The binder covered a mostly helical face of the target, a DUF4296 domain-containing protein from a Flavobacteriales bacterium. Aliphatic side chains and a tyrosine made up the nonpolar part of this surface, with acidic residues, lysines and glutamines among and around them.

Target sequence: MFPKIIFSLIIFFVSCSPKQDKEQYLPKNTMAEIIAEMELSQAVYKLQQINHQIDIVSITNDIYQRKNTSKEEFDLSLKFYAKSPKDIDEIYNEVIAILVRKQAEAK

Starting design, a 70-residue minibinder: MSLFSSSGSSDELIERLVDLIKHNIDNTFLVLRTAEAKGLSDSEIIKIMQKLIKEQKEEMRKIMEEMEAA

All complex structures were predictions, and the effects on binding were computed from them, not measured.

Two binder helices, joined by a loop, lay against the target. Helix 1 ran from target K83 and L78 toward E39 and K46, and helix 2 returned from target Q103 past Y92 to P85. All mutations were in the binder, and each variant was compared with the parent sequence, the best design at that point.

## Variant 1: T28V+I53F

T28 in helix 1 hydrogen-bonded to target E39, while I53 in helix 2 sat among target E39, Y92, V95, I96 and L99. The pair was predicted to impair binding. No reliable pose emerged. Valine lacks the threonine hydroxyl and phenylalanine may have crowded the site, but the two effects could not be separated.

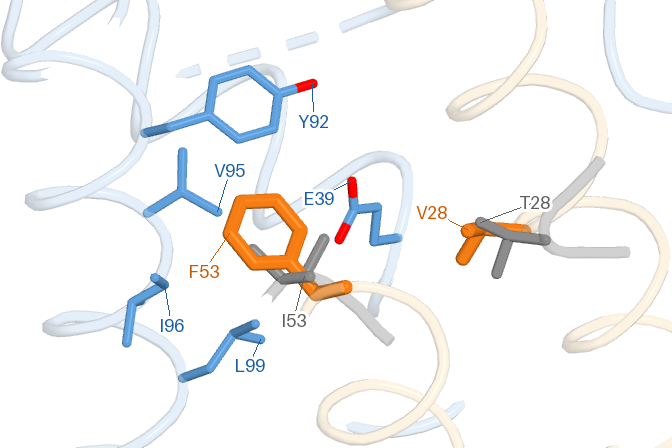
I53F and T28V near target E39, Y92, V95, I96 and L99, with old side chains in gray, new ones in orange and target residues in blue. The close-ups each come from a single predicted structure, whose polar contacts are dashed; a bond that most other predictions lack is treated as absent in the text.

## Variant 2: M67F

M67, near the end of helix 2, rested on target P85. Phenylalanine here was predicted to impair binding. The binder could not be placed with confidence, so it is only a guess that a rigid ring fitted beside the proline less well than flexible methionine.

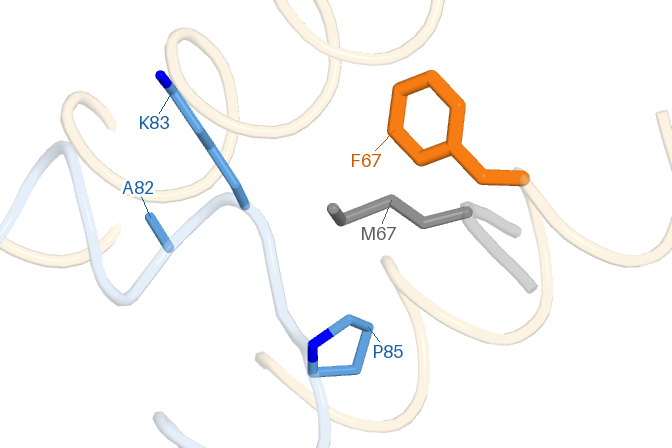
M67F, laid onto the parent's pose, beside target A82, K83 and P85.

## Variant 3: S43A+M67Y

At opposite ends of helix 2, S43 grazed target Q103 and M67 touched target P85. These mutations were predicted to impair binding, and the modelled arrangement was uncertain. The result was consistent with a poor fit for aromatic rings at position 67, although S43A may have contributed.

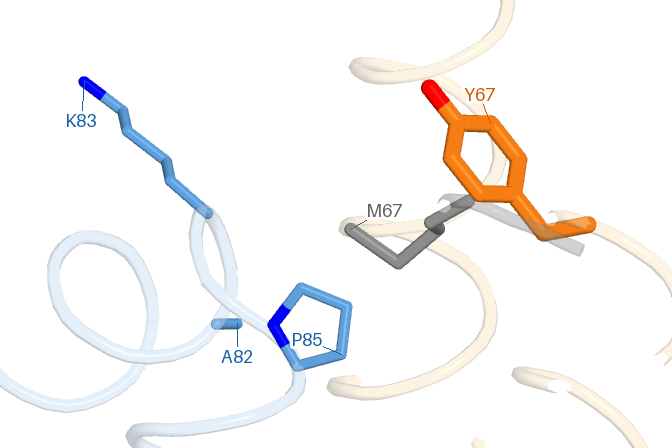
M67Y with target A82, K83 and P85.

## Variant 4: M60V

M60 in helix 2 lay against the ring of target Y92. The prediction for valine was impaired binding, with no dependable pose. Valine is shorter than methionine and less favorable in a helix, so it may have fallen short of the tyrosine or loosened helix 2.

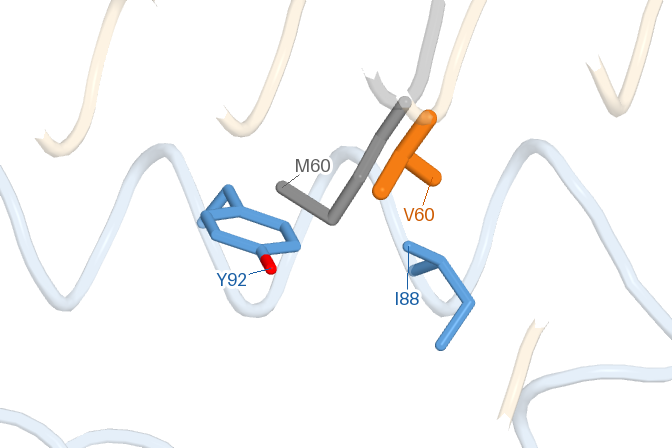
M60V next to target I88 and Y92.

## Variant 5: M49L+Q50V

In helix 2, M49 contacted target E39, and Q50 hydrogen-bonded to the backbone of target L99. Together the mutations were predicted to improve binding greatly, and both entered the parent sequence.

L49 kept the E39 contact and also reached target L40 and L99, while V50 lay against L99 and V100. Binder I46 picked up target L99 as binder I53 lost it, and binder S43 met target A106. Broader nonpolar packing on this aliphatic patch probably outweighed the lost hydrogen bond, though neither mutation was tested alone.

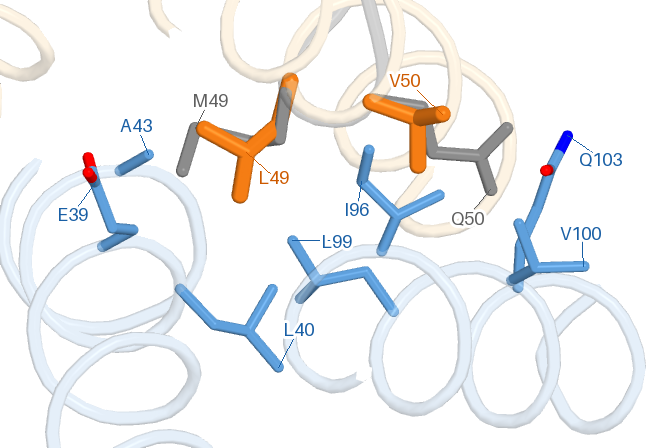
M49L and Q50V among target E39, L40, A43, I96, L99, V100 and Q103.

## Variant 6: K22Y+K47S

K22 in helix 1 formed a salt bridge with target D75 and touched L78, close to the like charge of target K71. K47 in helix 2 only brushed target Q103. This variant was predicted to impair binding.

Y22 hydrogen-bonded to D75 and still touched L78, and S47 stayed marginal. Binder S43 exchanged its A106 contact for a backbone hydrogen bond with Q103. Losing the salt bridge may have cost more than relief from K71 repaid, but serine could also have weakened helix 2.

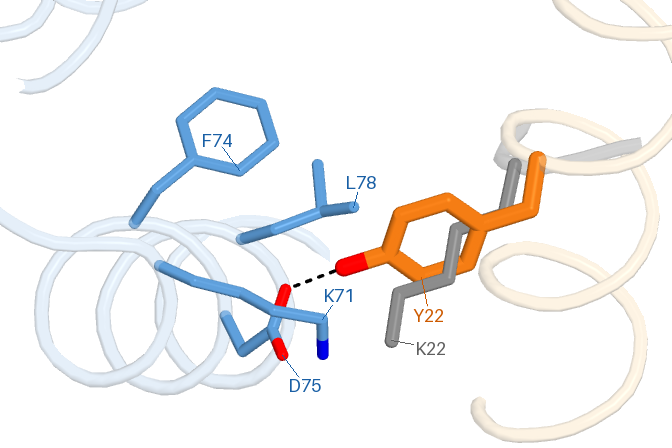
K22Y with target K71, F74, D75 and L78.

## Variant 7: F29Q

In the parent sequence, F29 at the end of helix 1 leaned on target I56. Replacing it with glutamine was predicted to impair binding. Q29 made a backbone hydrogen bond with target Q42 but left I56, suggesting that the polar contact did not make up for the ring's packing.

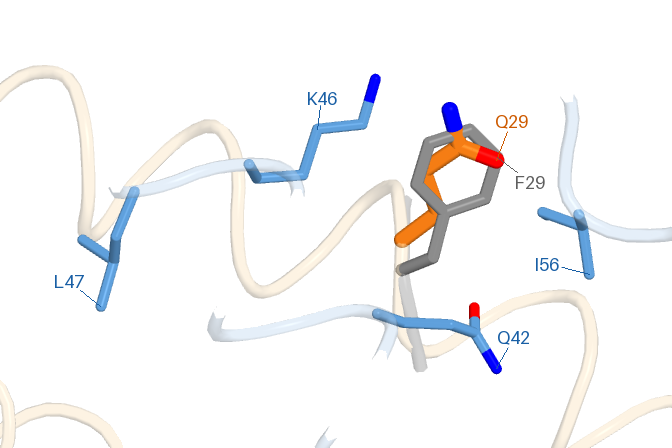
F29Q near target Q42, K46, L47 and I56.

## Variant 8: K57S+M64L

K57 in helix 2 formed a salt bridge with target D89, hydrogen-bonded to N93 and lay along Y92. Binder M64 touched target P85 and I88. The combination was predicted to impair binding severely.

There was no trustworthy pose to read contacts from. Serine probably offered too little side chain to cover Y92, and branched leucine may have fitted the methionine's place badly. Either could have driven the loss.

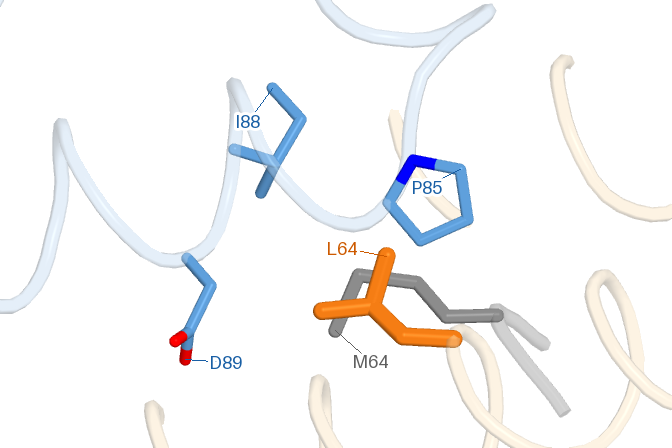
M64L beside target P85, I88 and D89.

## Variant 9: L32A

L32, in the binder's loop, contacted target A43. Predicted binding was essentially unchanged with alanine, and the parent sequence kept its leucine. A32 still reached A43, so the rest of the leucine side chain apparently added little in this background.

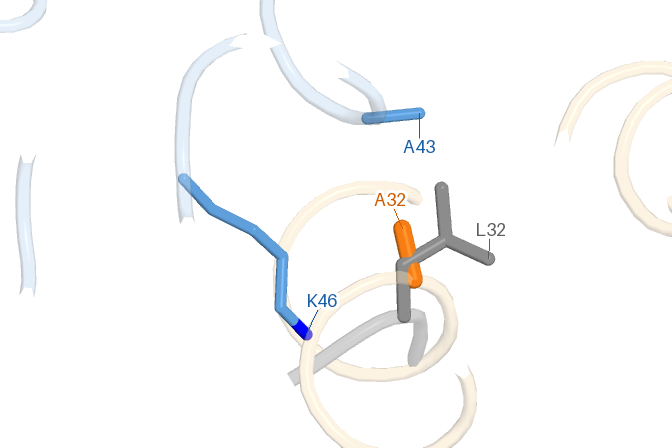
L32A with target A43 and K46.

## Variant 10: K57L

This mutation replaced the helix 2 lysine that paired with target D89, hydrogen-bonded to N93 and touched Y92. It was predicted to improve binding and was carried forward.

L57 retained only the Y92 contact, but binder R61, one turn along the helix, took over the salt bridge to D89. Binder V18 lost a contact with target L78. Position 57 seemed mainly to need nonpolar bulk against the tyrosine, which leucine supplied and the serine of variant 8 could not.

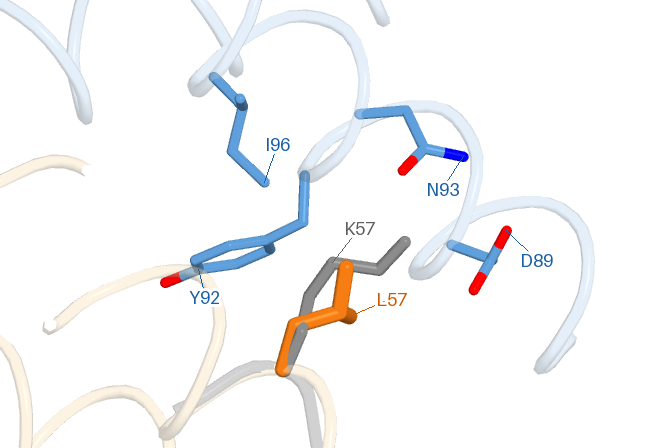
K57L among target D89, Y92, N93 and I96.

## Variant 11: F29Q

With L57 in the parent sequence, binder F29 rested against target K46. Glutamine was predicted to leave binding about the same and was not adopted.

Q29 touched target K46 and I54 and made backbone-mediated hydrogen bonds with Q42 and I54. Binder T28 and I45 gained contacts with target Q42 and Q48, respectively, while binder R33 approached the like charge of K46. Glutamine was better engaged than in variant 7, which may explain why it matched the ring here.

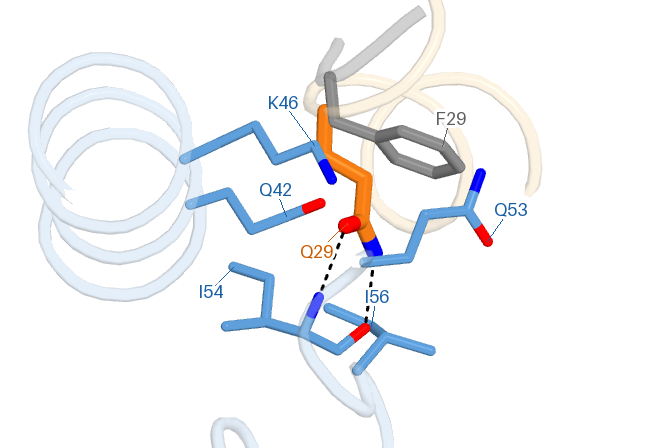
F29Q with target Q42, K46, Q53, I54 and I56.

## Variant 12: N24A+R33A

N24 in helix 1 made only glancing contact with target E39, as did loop residue R33 with target L47. A large impairment of binding was predicted. A24 remained at the edge of E39 and A33 touched target K46, so the contacts did not explain the loss. One of the original residues may have helped shape the binder itself.

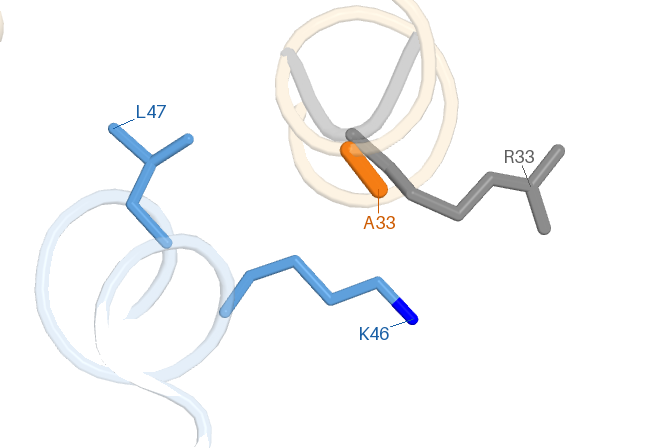
R33A beside target K46 and L47.

## Variant 13: A37D

A37 sat in the loop and had no consistent contact with the target. Aspartate was predicted to improve binding, and it joined the parent sequence.

D37 itself only skimmed target Q49. Elsewhere, binder T28 gained packing against target Q42, and binder F29 gained a backbone hydrogen bond with Q42 and contact with Y45, while binder V50 lost target V100. The benefit was probably indirect, perhaps from a loop conformation that seated the end of helix 1 more closely.

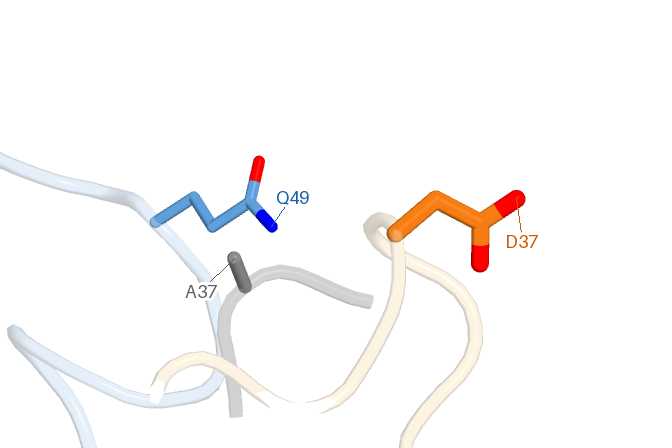
A37D near target Q49, with the old binder laid onto the new pose.

## Variant 14: F29Q

Binder F29 now nestled among target Q42, Y45, K46, H52, Q53 and I54, with backbone hydrogen bonds to Q42 and K46. In this setting the mutation was predicted to impair binding.

Q29 kept only packing against Q42. Binder L32, L40 and I45 lost interactions with target K46, L47 and V44, respectively, and binder R33 moved against the similarly charged K46. Across these backgrounds, glutamine seemed tolerable only where it replaced the packing that the ring had provided.

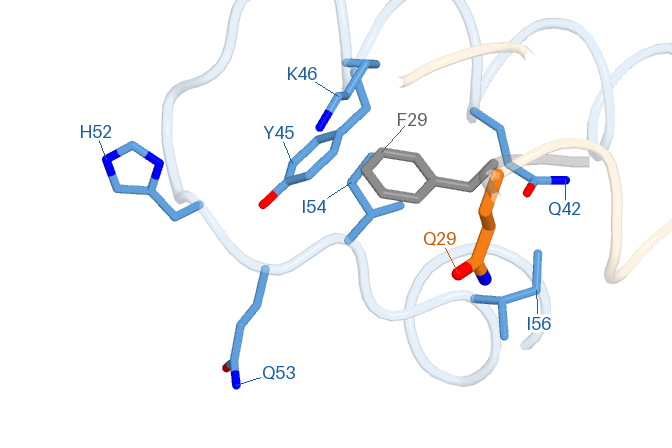
F29Q among target Q42, Y45, K46, H52, Q53, I54 and I56.

## Variant 15: N24H+F29Q

Both sites lay in helix 1, with N24 at the fringe of target E39 and F29 in the cluster around target Y45. The double mutation was predicted to impair binding sharply, and no well-defined complex resulted. The loss exceeded that of F29Q alone, suggesting that histidine added a penalty of its own.

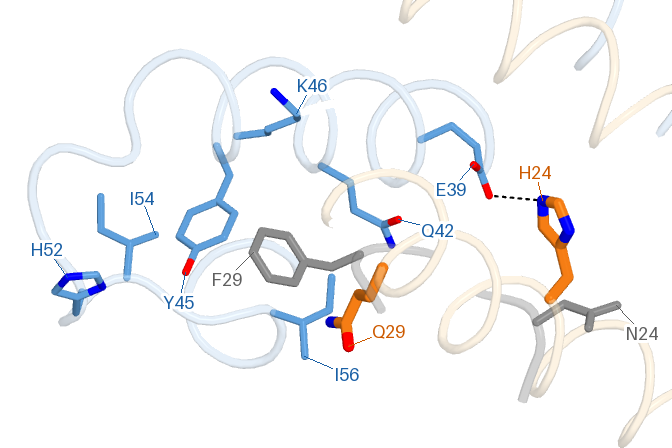
F29Q and N24H with target E39, Q42, Y45, K46, H52, I54 and I56.

## Variant 16: I14V+N24H

I14, early in helix 1, touched target A82 and K83, while N24 scarcely reached target E39. The prediction was for impaired binding.

V14 held the same contacts, and H24 hydrogen-bonded to E39. Helix 2 gained contacts with target V100, Q103 and A106, but binder T28 and F29 lost the interactions with target Q42 and Y45 that had arrived with A37D. That exchange was apparently unfavorable.

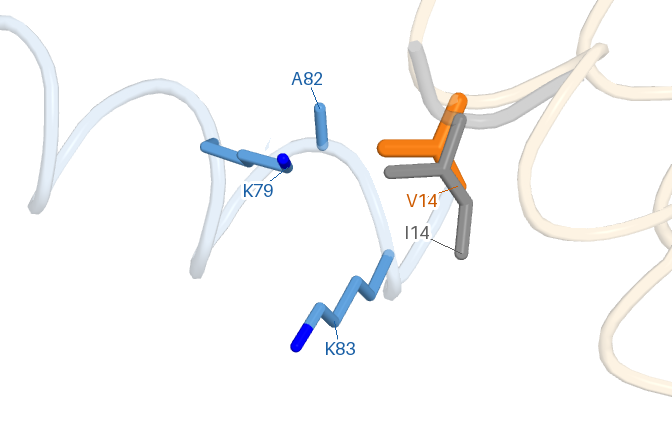
I14V next to target K79, A82 and K83.

## Variant 17: N24H

Here N24, with its faint contact to target E39, was mutated alone. Histidine was predicted to impair binding strongly.

H24 again hydrogen-bonded to E39, and binder V50 regained target V100. However, binder F29 lost its hold on target Q42, and binder L32 lost its backbone hydrogen bond with target K46. The new bond may have come at the price of unseating the end of helix 1 and the loop. By comparison, I14V appeared not to have caused the loss in variant 16 and may have softened it.

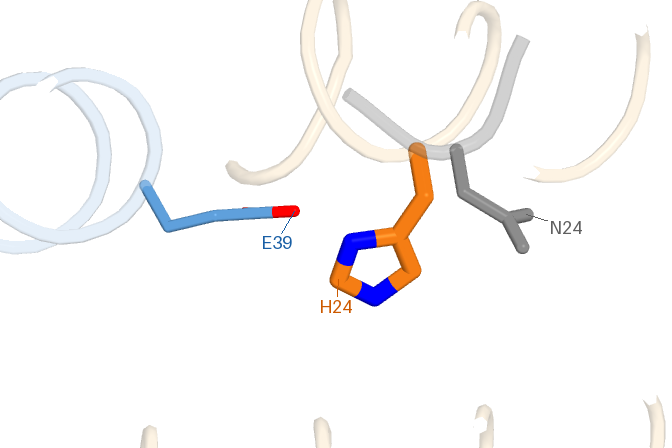
N24H beside target E39.

## The best design and what the target favored

Variant 13 was the best design overall. It carried A37D+M49L+Q50V+K57L, had a confidently modelled interface, and was predicted to bind far better than the starting design.

Its sequence: MSLFSSSGSSDELIERLVDLIKHNIDNTFLVLRTAEDKGLSDSEIIKILVKLIKEQLEEMRKIMEEMEAA

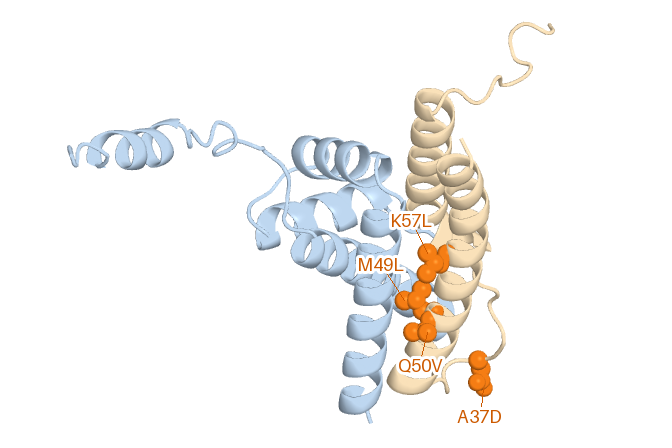
The whole final complex, with the target in pale blue, the binder in pale orange and side chains that differ from the start as orange spheres.

The predictions favored aliphatic side chains along binder helix 2. L49 and V50, as a pair, covered target L40 and L99, while I53, L57 and M60 gathered around target Y92. Methionines at 64 and 67 remained the preferred partners for target P85. Salt bridges flanked this packing, from binder K22 to target D75 and from binder R61 to target D89, so position 57 did not need a charge.

In helix 1 and the loop, the models favored phenylalanine at 29 against target Q42, Y45 and K46, with asparagine at 24 and aspartate at 37. Those last two mattered despite hardly touching the target, whereas position 32 tolerated alanine in the background tested.

The predictions argued against an aromatic ring at 67, valine at 60, histidine at 24 and glutamine in place of a well-packed F29. They also disfavored T28V+I53F, K22Y+K47S, K57S+M64L and N24A+R33A, though only as pairs. A new hydrogen bond was not enough to improve predicted binding when existing packing or a salt bridge was lost along with it.